The binder, an antibody Fv, covers a mixed surface of strands and loops on a secretion system C-terminal sorting domain-containing protein from Hymenobacter. Hydrophobic side chains line the strands, while the loops add polar groups and exposed backbone. All structures and binding outcomes described here come from computation, not experiment.

Target sequence: MVYPNPSSGVVHISVTGFEGRKTEMRVLNVIGTVVYRETITELDNRFTRTLDLSRFASGLYYVKIDADNNSVMRKLVIR

Starting design: VH: EVQLVESGGGLVQPGGSLKLSCAASGFTLSDRNVHWVRQASGKGLEWVGRIRTKSDNYATAYAASMRGRLTISRDDSKNTAFLQMNSLKSDDTAMYYCVIYLTVDYMQWGQGTLVTVSS VL: DIVMTQSPLSLSVTPGEPASISCRSSQSLLAANGLTQLEWYLQKPGQSPQPLIYLLSNRFSGVPDRFSGSGSGTDFTLKIIRVEAEDAGTYYCMQYSKDSSTFGQGTRLEIK

Numbering is sequential along each chain and follows no antibody scheme. Binder residues carry a VH or VL label, and unlabelled residues belong to the target. Each mutant is built on and compared with the baseline, the best design up to that point.

In the starting model, CDR-H1 and CDR-H2 meet the target loops around I31 and A57, and CDR-H3 lies against V35, Y36 and F56. VL covers V10 and the polar cluster of D52, S54 and R55, where VL E39 forms a salt bridge with R55.

## Mutant 1

VH D56P scores below the baseline. The aspartate, in CDR-H2, hydrogen-bonds to both the side chain and the backbone of S58. Proline offers no polar side chain and constrains the loop, either of which could explain the drop, though the mutant's own pose is too uncertain to tell.

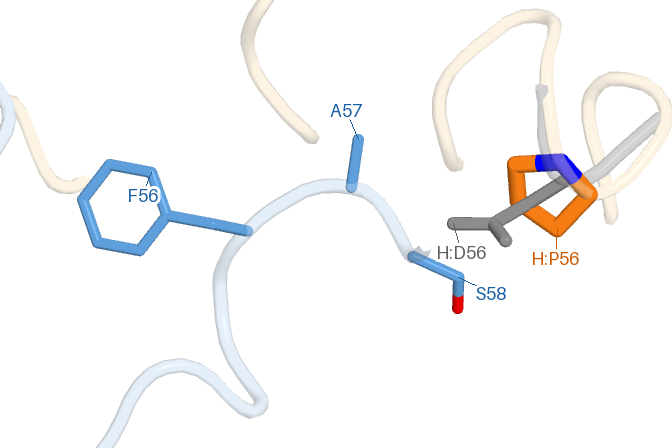
VH D56P is overlaid on the baseline pose near F56, A57 and S58, with the old side chain gray, the new one orange and target residues blue. Only one of the repeated predictions is pictured each time, with dashes for its possible hydrogen bonds; the text follows the consensus of the predictions, so the two can differ.

## Mutant 2

With VH N33K, the design scores far below the baseline. This CDR-H1 asparagine hydrogen-bonds to the backbone of R55. No reliable pose emerges with lysine, but a long, positively charged side chain is probably a poor fit so near the target's arginine.

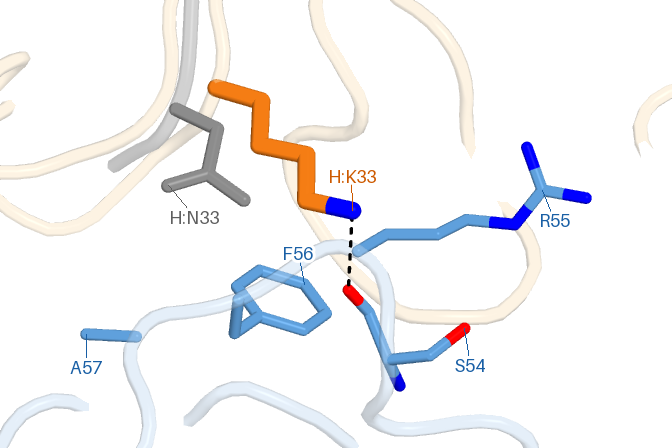
VH N33K is shown with target residues S54, R55, F56 and A57.

## Mutant 3

VH D31E/N33H/T53V with VL N33D scores above the baseline. In CDR-H1, VH E31 keeps the hydrogen bonds to N29 and T33 and the contact with I31, and the longer side chain also rests against T33. VH H33 trades the asparagine's bond to the R55 backbone for one to the F56 backbone, and lies against F56 and A57. VH V53, in CDR-H2, meets A57 as threonine did, while VL D33, in CDR-L1, only grazes S8.

Elsewhere, VL Y54 gains contact with D52, and VH R52 and VH S55 lose their bonds to the backbone of F56 and S58, respectively. Closer packing may outweigh those losses, but no single mutation can be credited. All four carry forward into the new baseline.

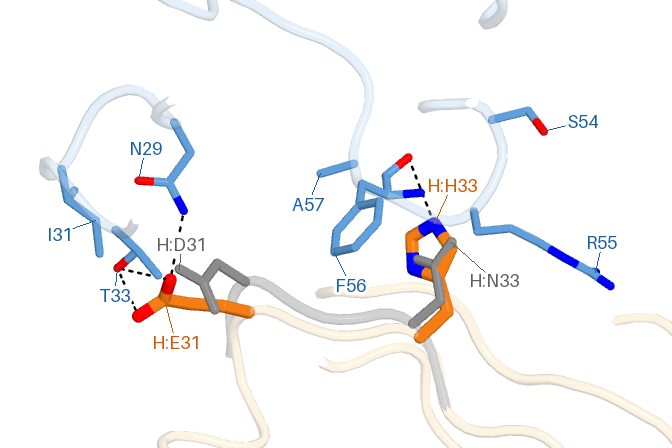
VH D31E/N33H is shown with target residues N29, I31, T33 and S54 through A57.

## Mutant 4

VH D56L/Y101E with VL Q37Y/S101W scores far below the baseline, and its placement is uncertain. Three of the replaced side chains make hydrogen bonds: VH D56 to S58, VH Y101 in CDR-H3 to R55, and VL Q37 in CDR-L1 to S54. Glutamate also gives up the tyrosine ring's packing against R55 and F56, and tryptophan adds bulk at a CDR-L3 position with no steady target contact. Any of these changes could contribute.

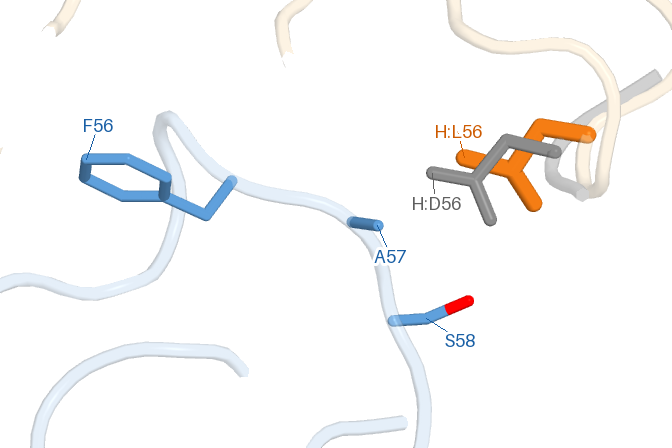
VH D56L is overlaid on the baseline pose beside F56, A57 and S58.

## Mutant 5

The combination of VH H33M/L102Y/D105Q and VL Q37N scores far below the baseline. VH M33 touches R55 but lacks the histidine's backbone bond and its contacts with F56 and A57. The shorter VL N37 loses the bond to S54 and only brushes D52. In CDR-H3 little changes, as VH Y102 still skims F56 and VH Q105 still meets Y36.

VH R52 regains its bond to the F56 backbone, while VH D56 loses its bond to the S58 backbone. A weaker hold on the S54 to S58 loop is a plausible cause of the decline.

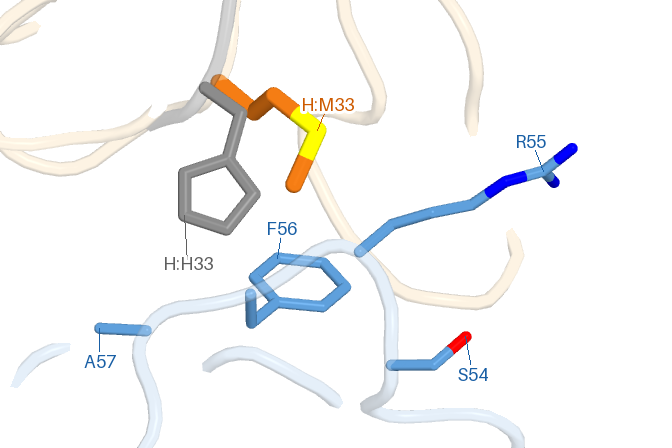
VH H33M is shown with target residues S54, R55, F56 and A57.

## Mutant 6

VH Y101R with VL D33L/L55W/Y96L scores far below the baseline, leaving no trustworthy pose. Arginine brings positive charge to a position that faces R55, and VL L96, in CDR-L3, cannot make the tyrosine's hydrogen bond to D52. Tryptophan enlarges the CDR-L2 side chain that meets V10 and D52, whereas VL D33 has little contact to lose. Repulsion, lost bonding and crowding are all possible causes.

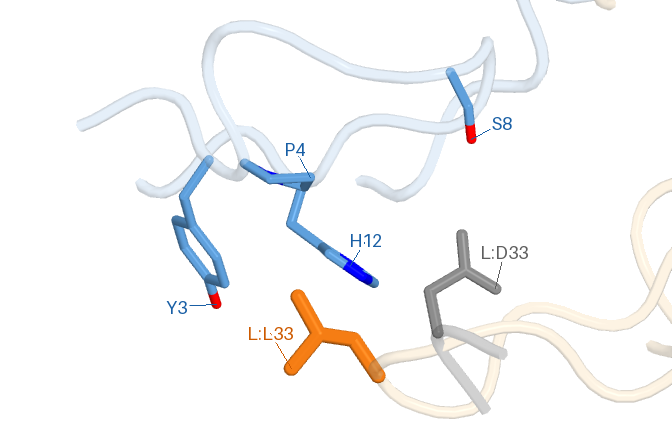
VL D33L is overlaid on the baseline pose near Y3, P4, S8 and H12.

## Mutant 7

On its own, VH M107Q scores far below the baseline and yields no dependable pose. This CDR-H3 methionine has no steady contact with the target, so the contacts do not explain the result. It may support the loop or the pairing of VH and VL, a role that polar glutamine could fill less well.

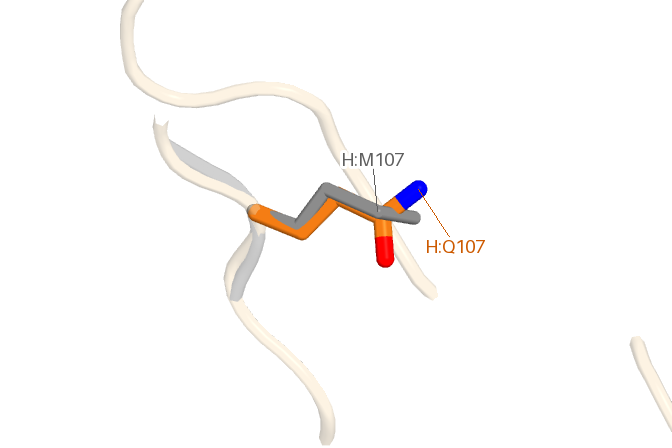
VH M107Q is overlaid on the baseline pose, with no target residue close enough to be drawn.

## Mutant 8

VH Y101W/L102F/V104P with VL L55F scores far below the baseline, and the complex cannot be modelled with confidence. VH V104 makes a backbone-to-backbone hydrogen bond with V35 and nestles against Y36, L51 and L53. Proline lacks an amide hydrogen and could disrupt that pairing. The other mutations put larger aromatic groups beside R55, F56, V10 and D52, so crowding is also possible.

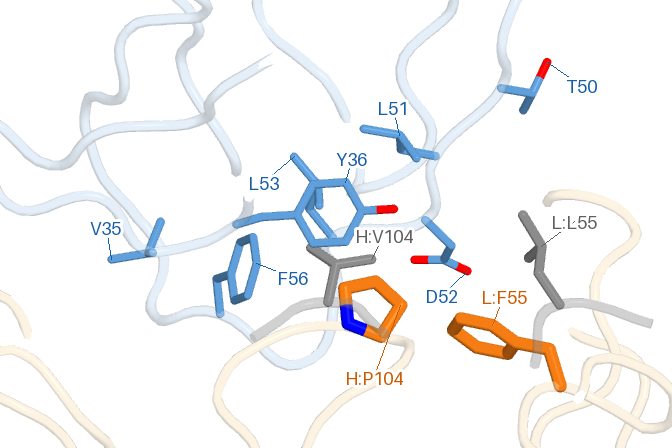
VH V104P and VL L55F are shown with V35, Y36, T50 through L53, and F56.

## Mutant 9

For VH L102F/D105Y with VL L35Q/Y96K, the design scores far below the baseline and has no well-defined pose. The VH mutations add rings near F56 and Y36, and glutamine replaces a CDR-L1 leucine that touches V10 and H12. Lysine removes the tyrosine that bonds to D52 and leans on R55. It could in principle pair with D52, but may be repelled by R55. These effects cannot be separated here.

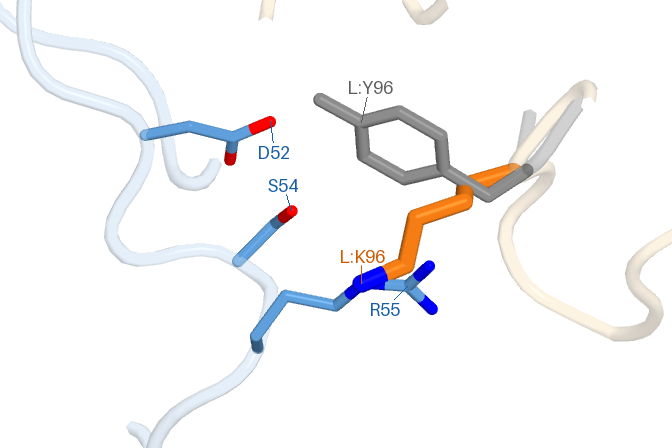
VL Y96K is overlaid on the baseline pose beside D52, S54 and R55.

## Mutant 10

VL L35S scores above the baseline and carries forward. Leucine reaches both V10 and H12, while serine keeps only the V10 contact. The contacts do not account for the gain, although a smaller side chain may let CDR-L1 settle more easily against the target.

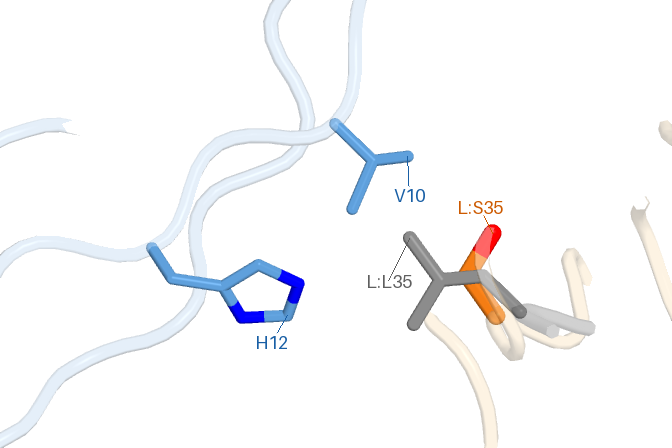
VL L35S is shown with target residues V10 and H12.

## Mutant 11

Here VL Q37L scores below the baseline. Glutamine hydrogen-bonds to D52 and S54 in the current model, whereas leucine makes no lasting target contact. Nearby, VL L55 loses contact with T50 and VL Y96 no longer rests against D52. A new bond from VL Y54 to the T50 backbone and a contact between VH H33 and R55 evidently do not compensate. The position appears to need a polar group that can reach the loop.

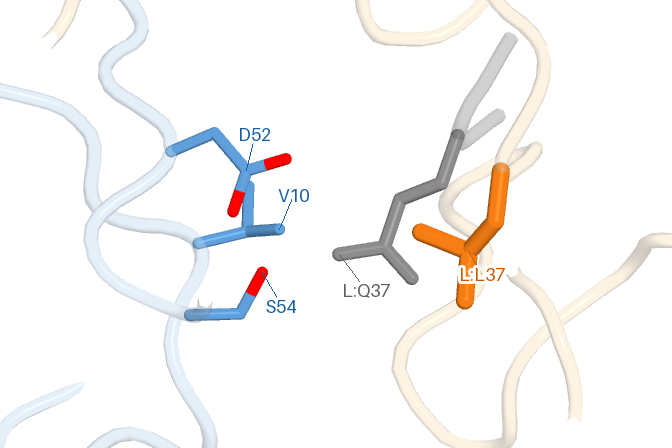
VL Q37L is shown with target residues V10, D52 and S54.

## Mutant 12

VL L55F also scores below the baseline. Phenylalanine touches V10, T50 and D52, just as leucine does. Around it, VL Y96 loses its packing against D52 and VH H33 gains contact with R55. The ring finds no new partner and may shift the fit around D52, though the contacts give only a weak clue.

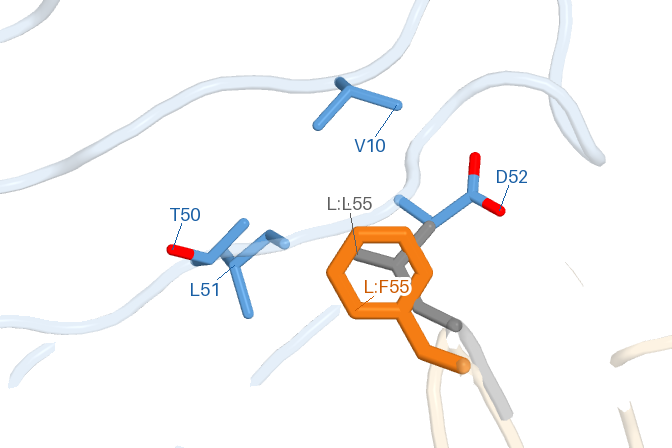
VL L55F is shown with target residues V10, T50, L51 and D52.

## Mutant 13

VH D56L/V104A/D105F with VL D33E scores far below the baseline, with no convincing placement. Leucine cannot keep the aspartate's bonds to S58, and alanine offers less surface than valine to Y36 and L51. Phenylalanine adds bulk beside Y36, while VL D33E lengthens a side chain that only skims S8 and V10. The VH mutations are the likelier causes, but none is tested alone.

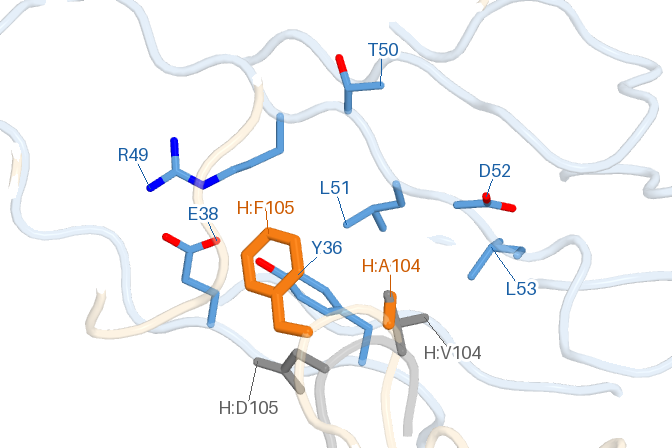
VH V104A/D105F is shown with Y36, E38 and R49 through L53.

## Mutant 14

With VL Y96S, the design scores below the baseline. Tyrosine hydrogen-bonds to D52 and lies against both D52 and R55, but serine makes only glancing contact with R55. VH Y101 also loses contact with F56, while VH H33 picks up R55. A hydroxyl alone seems insufficient, probably because the ring provides both reach and packing surface.

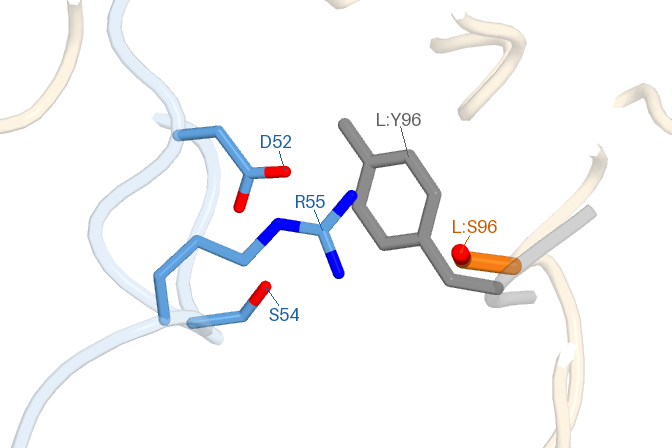
VL Y96S is shown with target residues D52, S54 and R55.

## Mutant 15

VH Y101L scores above the baseline and is kept. Leucine gives up the tyrosine's hydrogen bond to R55 but still sits against R55 and F56. VH H33 gains contact with R55, and VH V104 with L53. This suggests that a compact hydrophobic fit matters more here than the bond, perhaps because it lets neighbouring residues move closer.

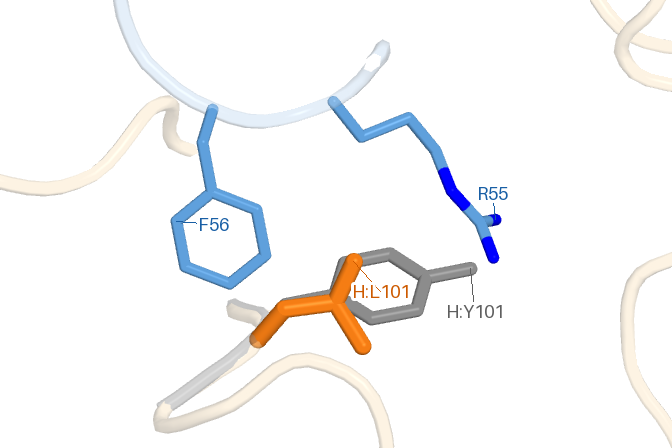
VH Y101L is shown with target residues R55 and F56.

## Mutant 16

VH S55I/V104N/D105Y with VL Y54K scores far below the baseline, and its pose is unresolved. Asparagine puts a polar amide against Y36, L51 and L53, and tyrosine adds bulk beside Y36. Isoleucine enlarges a CDR-H2 residue that just brushes A57, while lysine replaces the VL framework ring that rests on D52. Burying the amide may be costly, but its effect is not isolated.

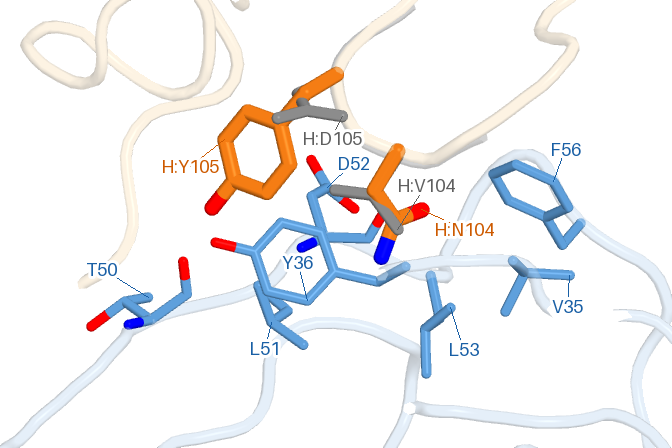
VH V104N/D105Y is overlaid on the baseline pose with V35, Y36, T50 through L53, and F56.

## What the target wants

The best design is mutant 15, which carries VH D31E/N33H/T53V/Y101L and VL N33D/L35S. It scores far above the starting design, and its predicted interface is moderately confident.

Final design: VH: EVQLVESGGGLVQPGGSLKLSCAASGFTLSERHVHWVRQASGKGLEWVGRIRVKSDNYATAYAASMRGRLTISRDDSKNTAFLQMNSLKSDDTAMYYCVILLTVDYMQWGQGTLVTVSS VL: DIVMTQSPLSLSVTPGEPASISCRSSQSLLAADGSTQLEWYLQKPGQSPQPLIYLLSNRFSGVPDRFSGSGSGTDFTLKIIRVEAEDAGTYYCMQYSKDSSTFGQGTRLEIK

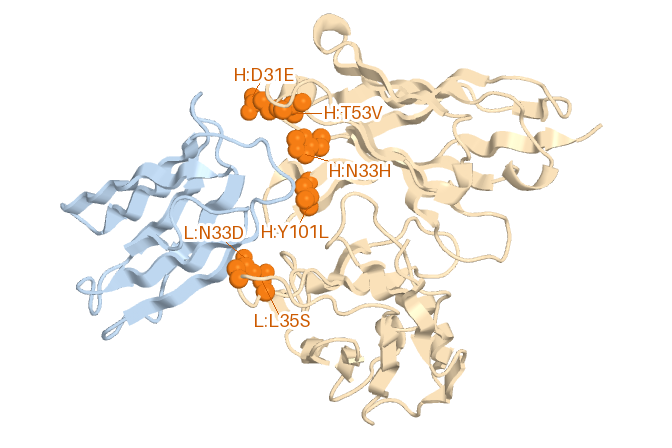
The whole final complex is shown with the target pale blue, the binder pale orange and the side chains that differ from the start as orange spheres.

The predictions favor compact hydrophobic side chains at the centre of the site: VH L101 against R55 and F56, and VH V104 against Y36, L51 and L53, with its backbone bonded to V35. Near V10, they prefer a small serine to leucine at VL 35, and leucine to phenylalanine at VL 55.

Around D52, S54 and R55, they favor polar side chains with enough reach, namely VL Q37 and VL Y96. The salt bridge from VL E39 persists but is never tested. On the VH side, D56 of CDR-H2 bonds to target S58, VH E31 bonds to N29 and T33, and VH H33 and VH V53 lie along the R55 to A57 stretch. The last three are supported only as part of a group.

The predictions disfavor lysine at VH 33, proline at VH 56, glutamine in place of VH M107, and removal of the side chains that bond to D52 and S54. Charge at VH 101, aromatics at VH 102 or VH 105, and replacements for VH V104 also look risky, although that evidence comes only from combined mutations.